Side-chain replacements in an antibody against a gene transfer agent protein

The target is a gene transfer agent protein from Rhodobacterales.

Target sequence: MISSVSVTVGKKTHKLKCSTLAMADLEEARGENFDVILNQLIVGNQGVKAIIAAWAALLNDGKGVPTEDAAAVLDDLGGYAVAAPYLAQALNKAFPMLQLKTDADDGEDESAEGGDDEGNEVPPVE

The site spans several helices and their adjoining loops, and the binder is an antibody Fv.

Starting design: VH: EVQLVQSGAEVKKPGSSVKVSCKASGGTIRNYYTSWVRQAPGQGLEWMGGILRVFGMINYAQKFQGRVTITADESTSTAYMELSSLRSEDTAVYYCARRGLLGTGAAIWGQGTLVTVSS VL: NFMLTQPHSVSESPGKTVTISCTRSSGDISSVFVYWYQQRPGSAPTTVIYRDTERPSGVPDRFSGSIDSSSNSASLTISGLKTEDEADYYCQSSDGSSGNEVFGGGTKLTVL

Here is the predicted structure of the unmutated complex.
Amino acid sequence: MISSVSVTVGKKTHKLKCSTLAMADLEEARGENFDVILNQLIVGNQGVKAIIAAWAALLNDGKGVPTEDAAAVLDDLGGYAVAAPYLAQALNKAFPMLQLKTDADDGEDESAEGGDDEGNEVPPVE
Amino acid sequence: EVQLVQSGAEVKKPGSSVKVSCKASGGTIRNYYTSWVRQAPGQGLEWMGGILRVFGMINYAQKFQGRVTITADESTSTAYMELSSLRSEDTAVYYCARRGLLGTGAAIWGQGTLVTVSS
Amino acid sequence: NFMLTQPHSVSESPGKTVTISCTRSSGDISSVFVYWYQQRPGSAPTTVIYRDTERPSGVPDRFSGSIDSSSNSASLTISGLKTEDEADYYCQSSDGSSGNEVFGGGTKLTVL
């Protein structure tokens, strides 16, 4: 079960989910397979429009919102760079093998992955 | 504050191969796109290819297609670039570089590896 | 599949402002991020601008980046020029669909 990421700005709480519907909607919006879209987001060679499209697909708990509403949420958060940890968090919940850093301090190195999660395999429920 | 530490300088003969390493000290390599860039003496920067290990994504510049092989070893956090059929014009400093989370943060560059091809 | 064109050299006096252009031959420059690198002689490149306009920690605020969609170009602007700014400067972008990276030809900045 893919979990949501809650993002609160003032009195509003937004939910991000990289749901199956969000993946399909993002493929349709970008004209590309989701794996390609995901790789380009991780590489960081996409522009602002690609980032807004990703947020548009993942907002509303993975049901999506119009691109102008997604852009407004990004502005409320202080811009895409400030918002990036929330997107990474949502991707990690759908693709746990990614282990993207999501803390506010990029200077600390690998310590953010925590204890025993080596190799990004084997669900902890065994 | 991950550092990219590259292997030492090499002198090679024409027709041989070279394999340059790039270790991500203090970090992991699997979910970061690592690029290889070279610079011939007095020339500009030239992209050779890149790898995103977690998805098996490997890109090669068309100029080097068939001569370059890029790999990564997750257990040692090390990327490799191998260039075969060396010629004198392959004399250059070879760099690895990578970006941060989702393209945030500055690209980090390795210190460079001088490869000299002479007969 | 595209080129990034930079002037071969630019020069300006200490304290003045210089702008280095980076023009994309095809595809929309605003649809993918542009990066700027500084390279001093004998050293590895370092990033002075990432993602069009962002400055890494430790880079002085007199360095700025911009995008001009109408000319399909990016610019690096250095105000209050100092002699230590003398270096080669490269822009870099990518093919958004393939992930192939392209560097500009580089610009030698001379501070006289």

On the target, the site includes helix residues N39 to V43, the G44 to G47 loop and the helix after it, a helical face from Y80 to L91, and the stretch from M97 to D103. Numbering runs sequentially along each chain, and antibody residues are marked heavy-chain or light-chain. All structures and binding effects here are computed predictions, not laboratory measurements. Each candidate is made from, and compared with, the best design so far, called the template.

What happens when heavy-chain Y32Q, G100V and L102F are combined with light-chain G99S?

Result: The candidate ranks about the same, and the template stays. Heavy-chain F102 adds target A84 and L91 to the leucine's packing partners, and light-chain S99 hydrogen-bonds to target Q40. However, the pose shifts and light-chain G96 loses its own bond to that glutamine. The individual effects cannot be separated.

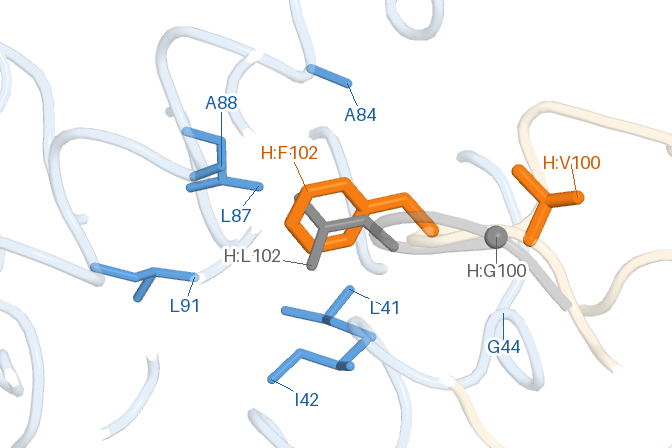
Heavy-chain L102F and G100V near target I42, A84 and L91, with old side chains gray, new ones orange and target residues blue. In every panel, a dashed line is a polar contact in that particular model; the text counts only contacts that most of the models share.

Does moving a methyl branch, through heavy-chain L52I, matter?

Result: Predicted binding is essentially unchanged, so leucine remains. The side chain trades target I42 for neighboring V43 as the pose shifts, plausibly an even exchange of hydrophobic contacts.

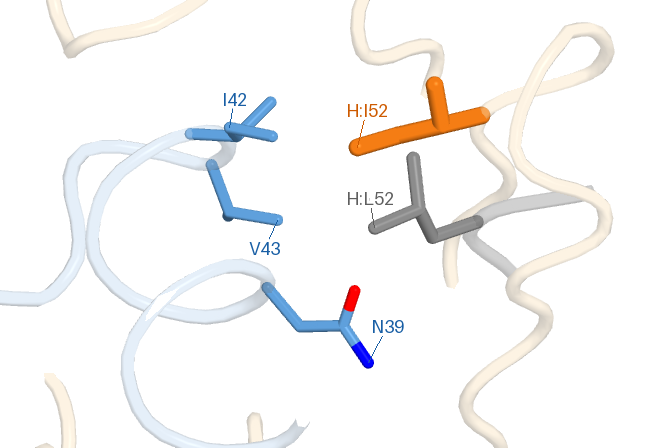
Heavy-chain L52I beside target N39, I42 and V43.

What about exchanging a ring for an aliphatic side chain with heavy-chain F55L?

Result: This candidate is predicted to bind better and becomes the template. Leucine keeps target N39 and I42 but gives up L38 and L98, while heavy-chain M57 gains target V43 and heavy-chain L102 gains target A84. The smaller side chain may let its neighbors settle more comfortably.

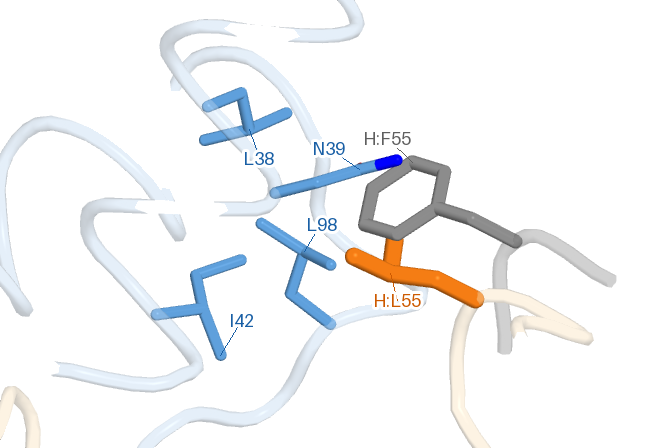
Heavy-chain F55L with target L38, N39, I42 and L98.

How does heavy-chain N31L, from polar to nonpolar, fare?

Result: It ranks far lower and is dropped. The asparagine hydrogen-bonds to the backbone of target Q99 and rests against L100. Leucine's side chain cannot make that bond, a possible cause, though the candidate has no reliable pose to inspect.

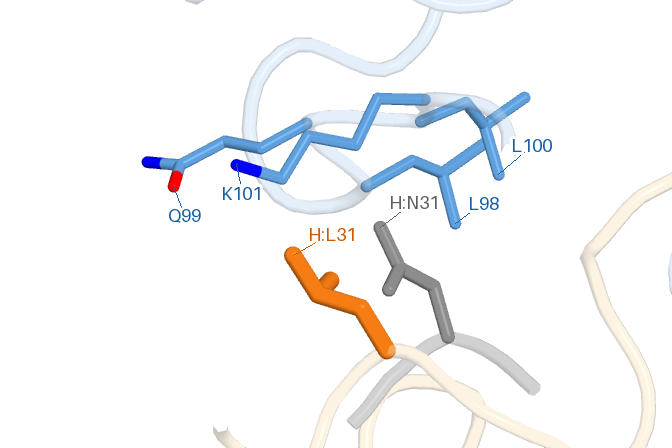
Heavy-chain N31L beside target L98 through K101.

Can one isomer stand in for another in heavy-chain L102I?

Result: The modelled interaction gets much weaker, and the template stays. Leucine lies among target I42, A84, L87 and A88. Isoleucine branches nearer the backbone and may fit this hydrophobic pocket poorly, but the prediction cannot place the candidate with confidence.

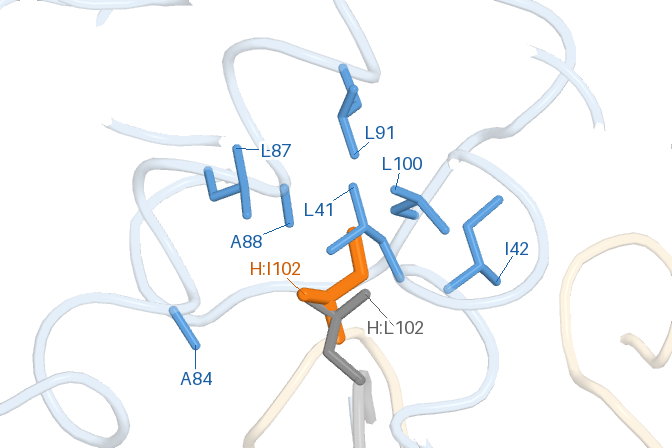
Heavy-chain L102I among target I42, A84, L87 and A88.

What follows from removing a side chain with heavy-chain Y32G?

Result: The ranking hardly moves, and tyrosine is retained. Its hydrogen bonds to the backbone of target K101 and D103 disappear, and glycine makes no lasting contact. Those bonds apparently contribute little overall.

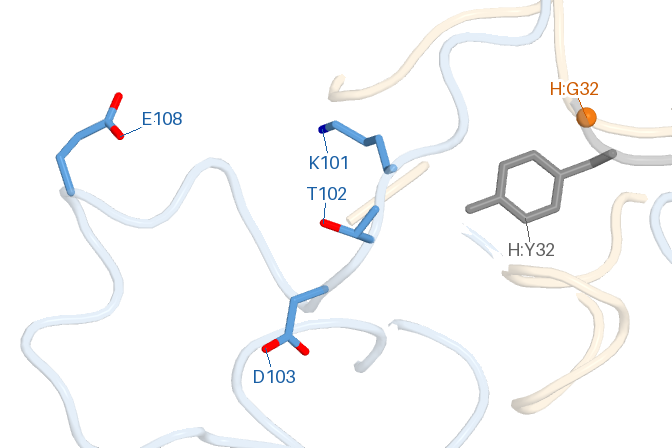
Heavy-chain Y32G near target K101, T102 and D103.

What if heavy-chain L101K arrives with light-chain V32I, R51F and G96Y?

Result: This is a far poorer predicted binder and is set aside. In the template, heavy-chain L101 touches target A88 and L100 through T102, while light-chain V32, R51 and G96 meet target N45, Y80 and, faintly, Q40. Altered charge or added bulk could disturb these contacts, but with four replacements and no dependable pose, none can be singled out.

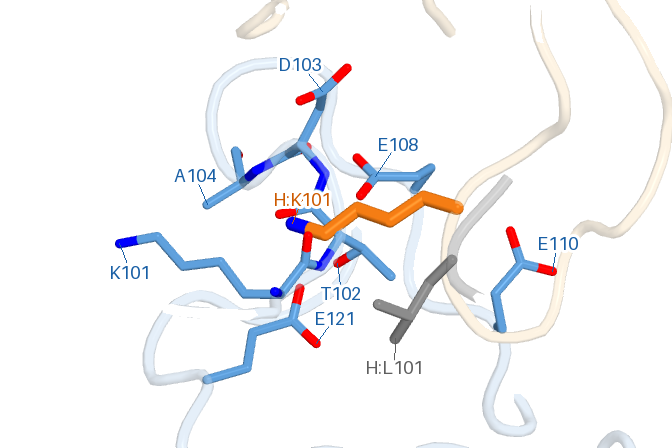
Heavy-chain L101K, laid onto the template's pose, near target K101, T102 and D103.

What does a negative charge from light-chain S30D do?

Result: The candidate comes out ahead in the prediction and is carried forward. Serine has no steady partner, whereas aspartate forms a salt bridge with target K49. That pairing of opposite charges probably explains the gain.

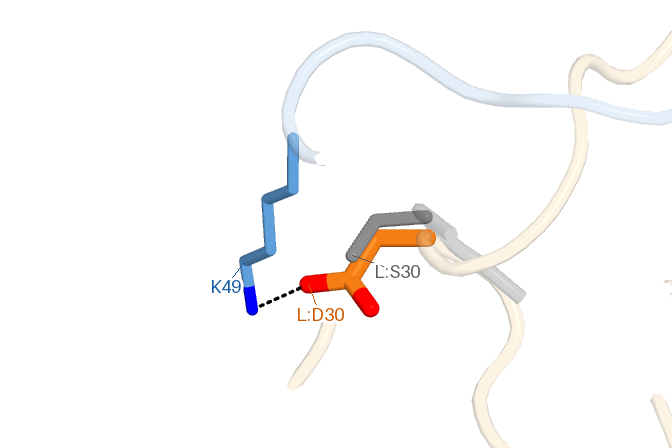
Light-chain S30D with target K49.

How does heavy-chain L102F behave on its own?

Result: The modelled interaction gets stronger, giving a new template. Phenylalanine keeps target I42, A84, L87 and A88 and adds L41 and T102. Its backbone now bonds to that of target I42, replacing bonds to Q46 and Y80. The ring seems to fill the pocket more fully, a benefit perhaps masked in the first candidate by the accompanying replacements or the different template.

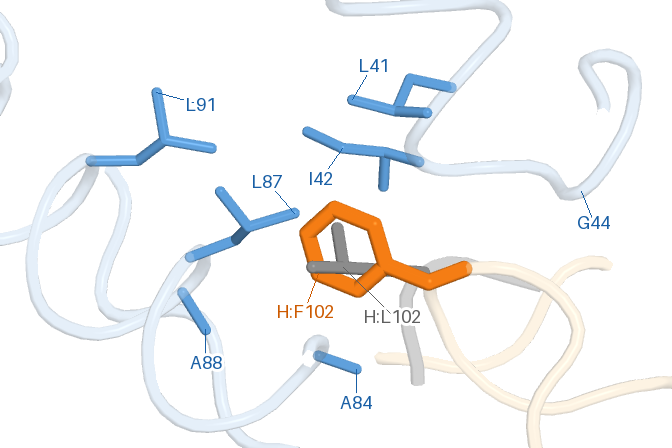
Heavy-chain L102F among target L41, I42, A84, L87 and A88.

Does enlarging a ring through light-chain F33W change anything?

Result: The two designs are about level in the prediction, and phenylalanine stays. Tryptophan keeps target Q46, G47, V48, I51 and Y80 and adds G44. Meanwhile light-chain V32 and S94 lose contact with target N45, which may offset the addition.

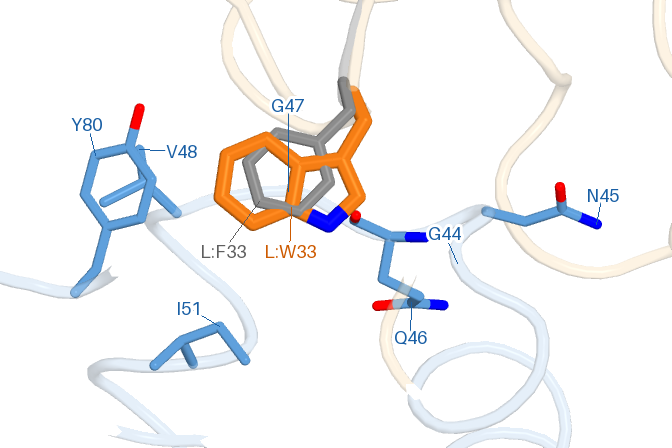
Light-chain F33W with target G44 through V48, I51 and Y80.

What comes of heavy-chain L101V together with light-chain S31G, V32Y and G99Y?

Result: The candidate ranks higher, and all four replacements enter the template. Light-chain Y99 lies against target N39 and Q40, where glycine made only glancing contact. Light-chain G31 preserves the backbone bond to target G47, and light-chain Y32 keeps target N45 but not Q46. Heavy-chain V101 holds target I42 and T102 while releasing L100, and heavy-chain F102 now reaches target L91. The added packing may help, but no single replacement can take the credit.

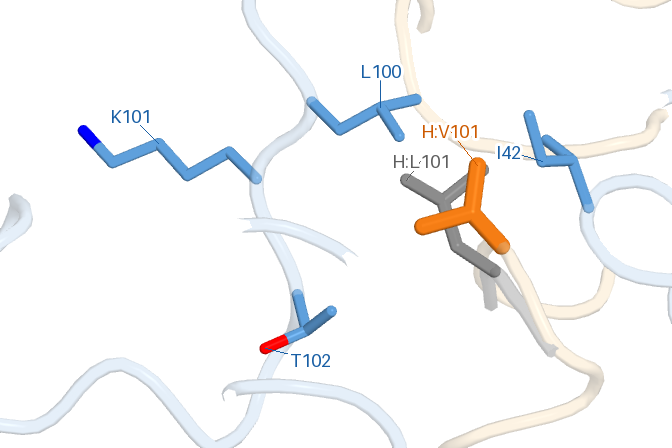
Heavy-chain L101V near target I42, L100, K101 and T102.

What if that new tyrosine becomes a small amide, through light-chain Y32N?

Result: Predicted binding stays much the same, and the template is kept. Asparagine still touches target N45 and adds a hydrogen bond to its backbone, suggesting that a ring is optional here.

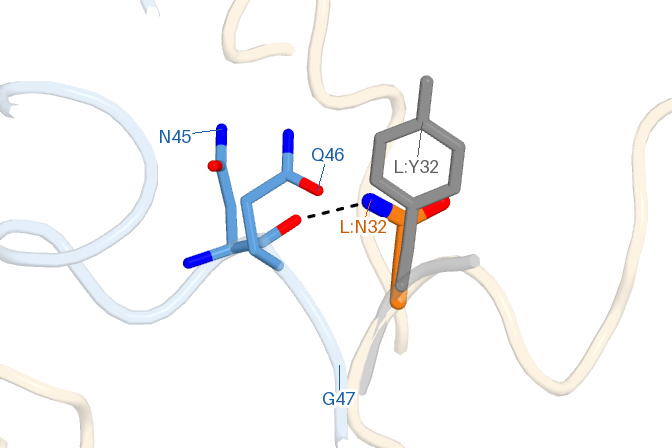
Light-chain Y32N beside target N45, Q46 and G47.

How does light-chain F33L compare?

Result: It is predicted to bind worse and is not adopted. Leucine contacts the target loop from G44 to G47 but loses V48, I51 and Y80. Both phenylalanine and tryptophan reach those residues, so spanning the loop and the hydrophobic surface beyond seems to take a large ring.

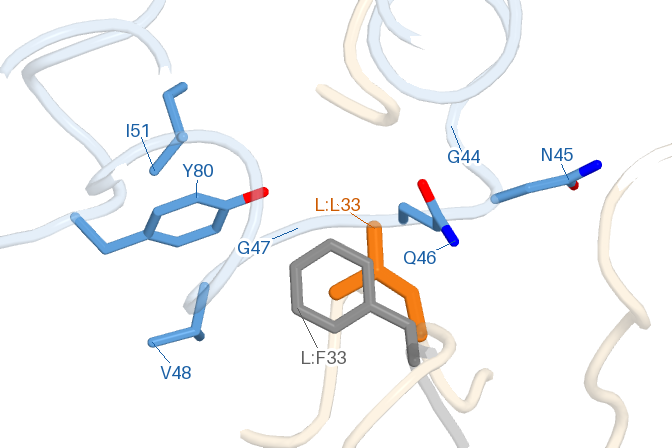
Light-chain F33L with target G44 through V48, I51 and Y80.

Where does heavy-chain F102I land?

Result: It comes out behind in the prediction, so phenylalanine remains. Isoleucine keeps the backbone bond to target I42 but loses L41, L87, A88, L91 and L100. As with heavy-chain L102I, a short side chain branching near the backbone appears ill suited to the pocket.

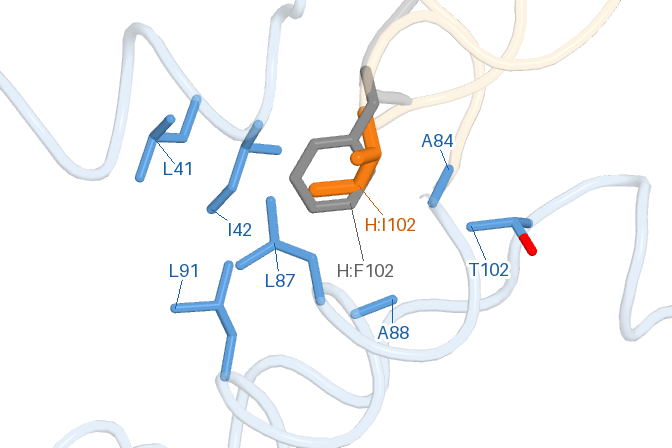
Heavy-chain F102I among target L41, I42, L87, A88 and L91.

Does branching matter in heavy-chain L55I?

Result: The candidate ranks alongside the template, which stays. Both isomers rest on target N39 and I42, so this position seems tolerant of either shape.

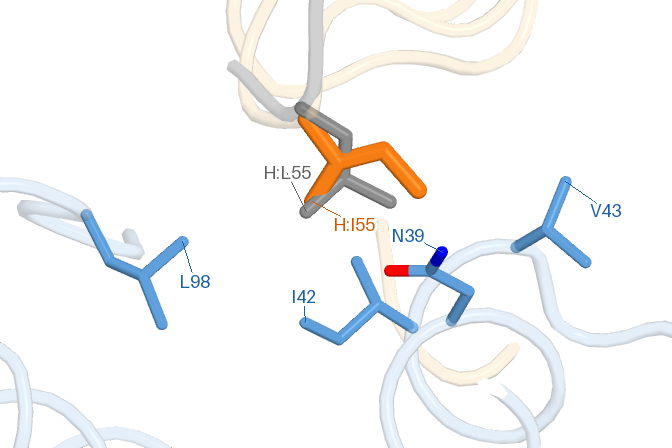
Heavy-chain L55I beside target N39, I42 and V43.

What does a hydroxyl-bearing ring do in heavy-chain L55Y?

Result: The modelled interaction gets weaker, and leucine is kept. Tyrosine hydrogen-bonds to target N39 and reaches L98 but leaves I42. The pose shifts, and heavy-chain R30 loses its bonds to the backbone of target L98 and Q99. Since phenylalanine also trails leucine here, aromatic bulk is the likely problem.

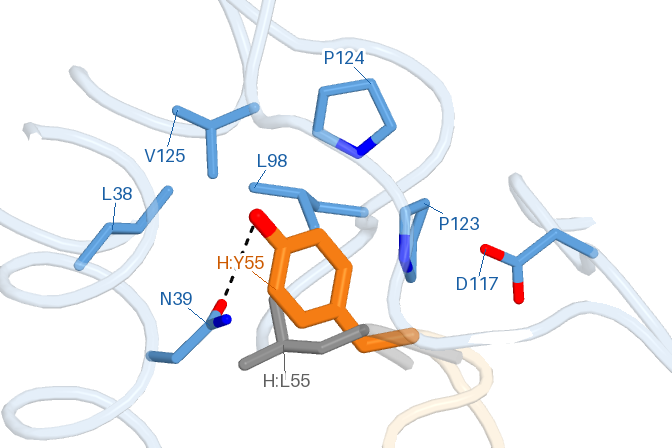
Heavy-chain L55Y near target L38, N39 and L98, with the old binder laid onto the new pose.

The best design overall carries heavy-chain F55L, L101V and L102F with light-chain S30D, S31G, V32Y and G99Y. It is predicted to bind far better than the start, and its interface is modelled with confidence.

Final design: VH: EVQLVQSGAEVKKPGSSVKVSCKASGGTIRNYYTSWVRQAPGQGLEWMGGILRVLGMINYAQKFQGRVTITADESTSTAYMELSSLRSEDTAVYYCARRGVFGTGAAIWGQGTLVTVSS VL: NFMLTQPHSVSESPGKTVTISCTRSSGDIDGYFVYWYQQRPGSAPTTVIYRDTERPSGVPDRFSGSIDSSSNSASLTISGLKTEDEADYYCQSSDGSSYNEVFGGGTKLTVL

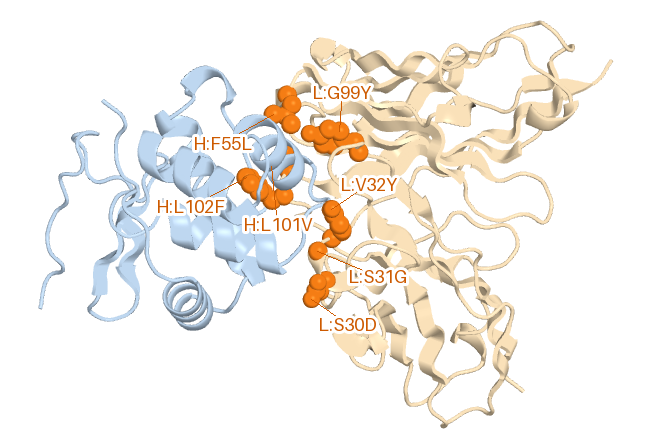
The whole final complex, with the target pale blue, the binder pale orange and side chains that differ from the start as orange spheres.

What, then, does this target want from a binder? The predictions favor phenylalanine at heavy-chain 102, in the pocket lined by target L41, I42, A84, L87, A88 and L91. They favor an aromatic ring at light-chain 33 to reach target V48, I51 and Y80, and leucine or isoleucine at heavy-chain 55 against target N39 and I42. Among polar contacts, they prefer aspartate at light-chain 30 opposite target K49, and asparagine at heavy-chain 31 to bond with the target backbone near L100. Heavy-chain V101 and light-chain G31, Y32 and Y99 are supported only as a group, and position 32 of either chain tolerates a much smaller residue.

The same predictions argue against isoleucine at heavy-chain 102, aromatic rings at heavy-chain 55, and leucine at heavy-chain 31 or light-chain 33. They favor matching size and shape to each spot, since the ring that suits one hydrophobic patch is a liability at another.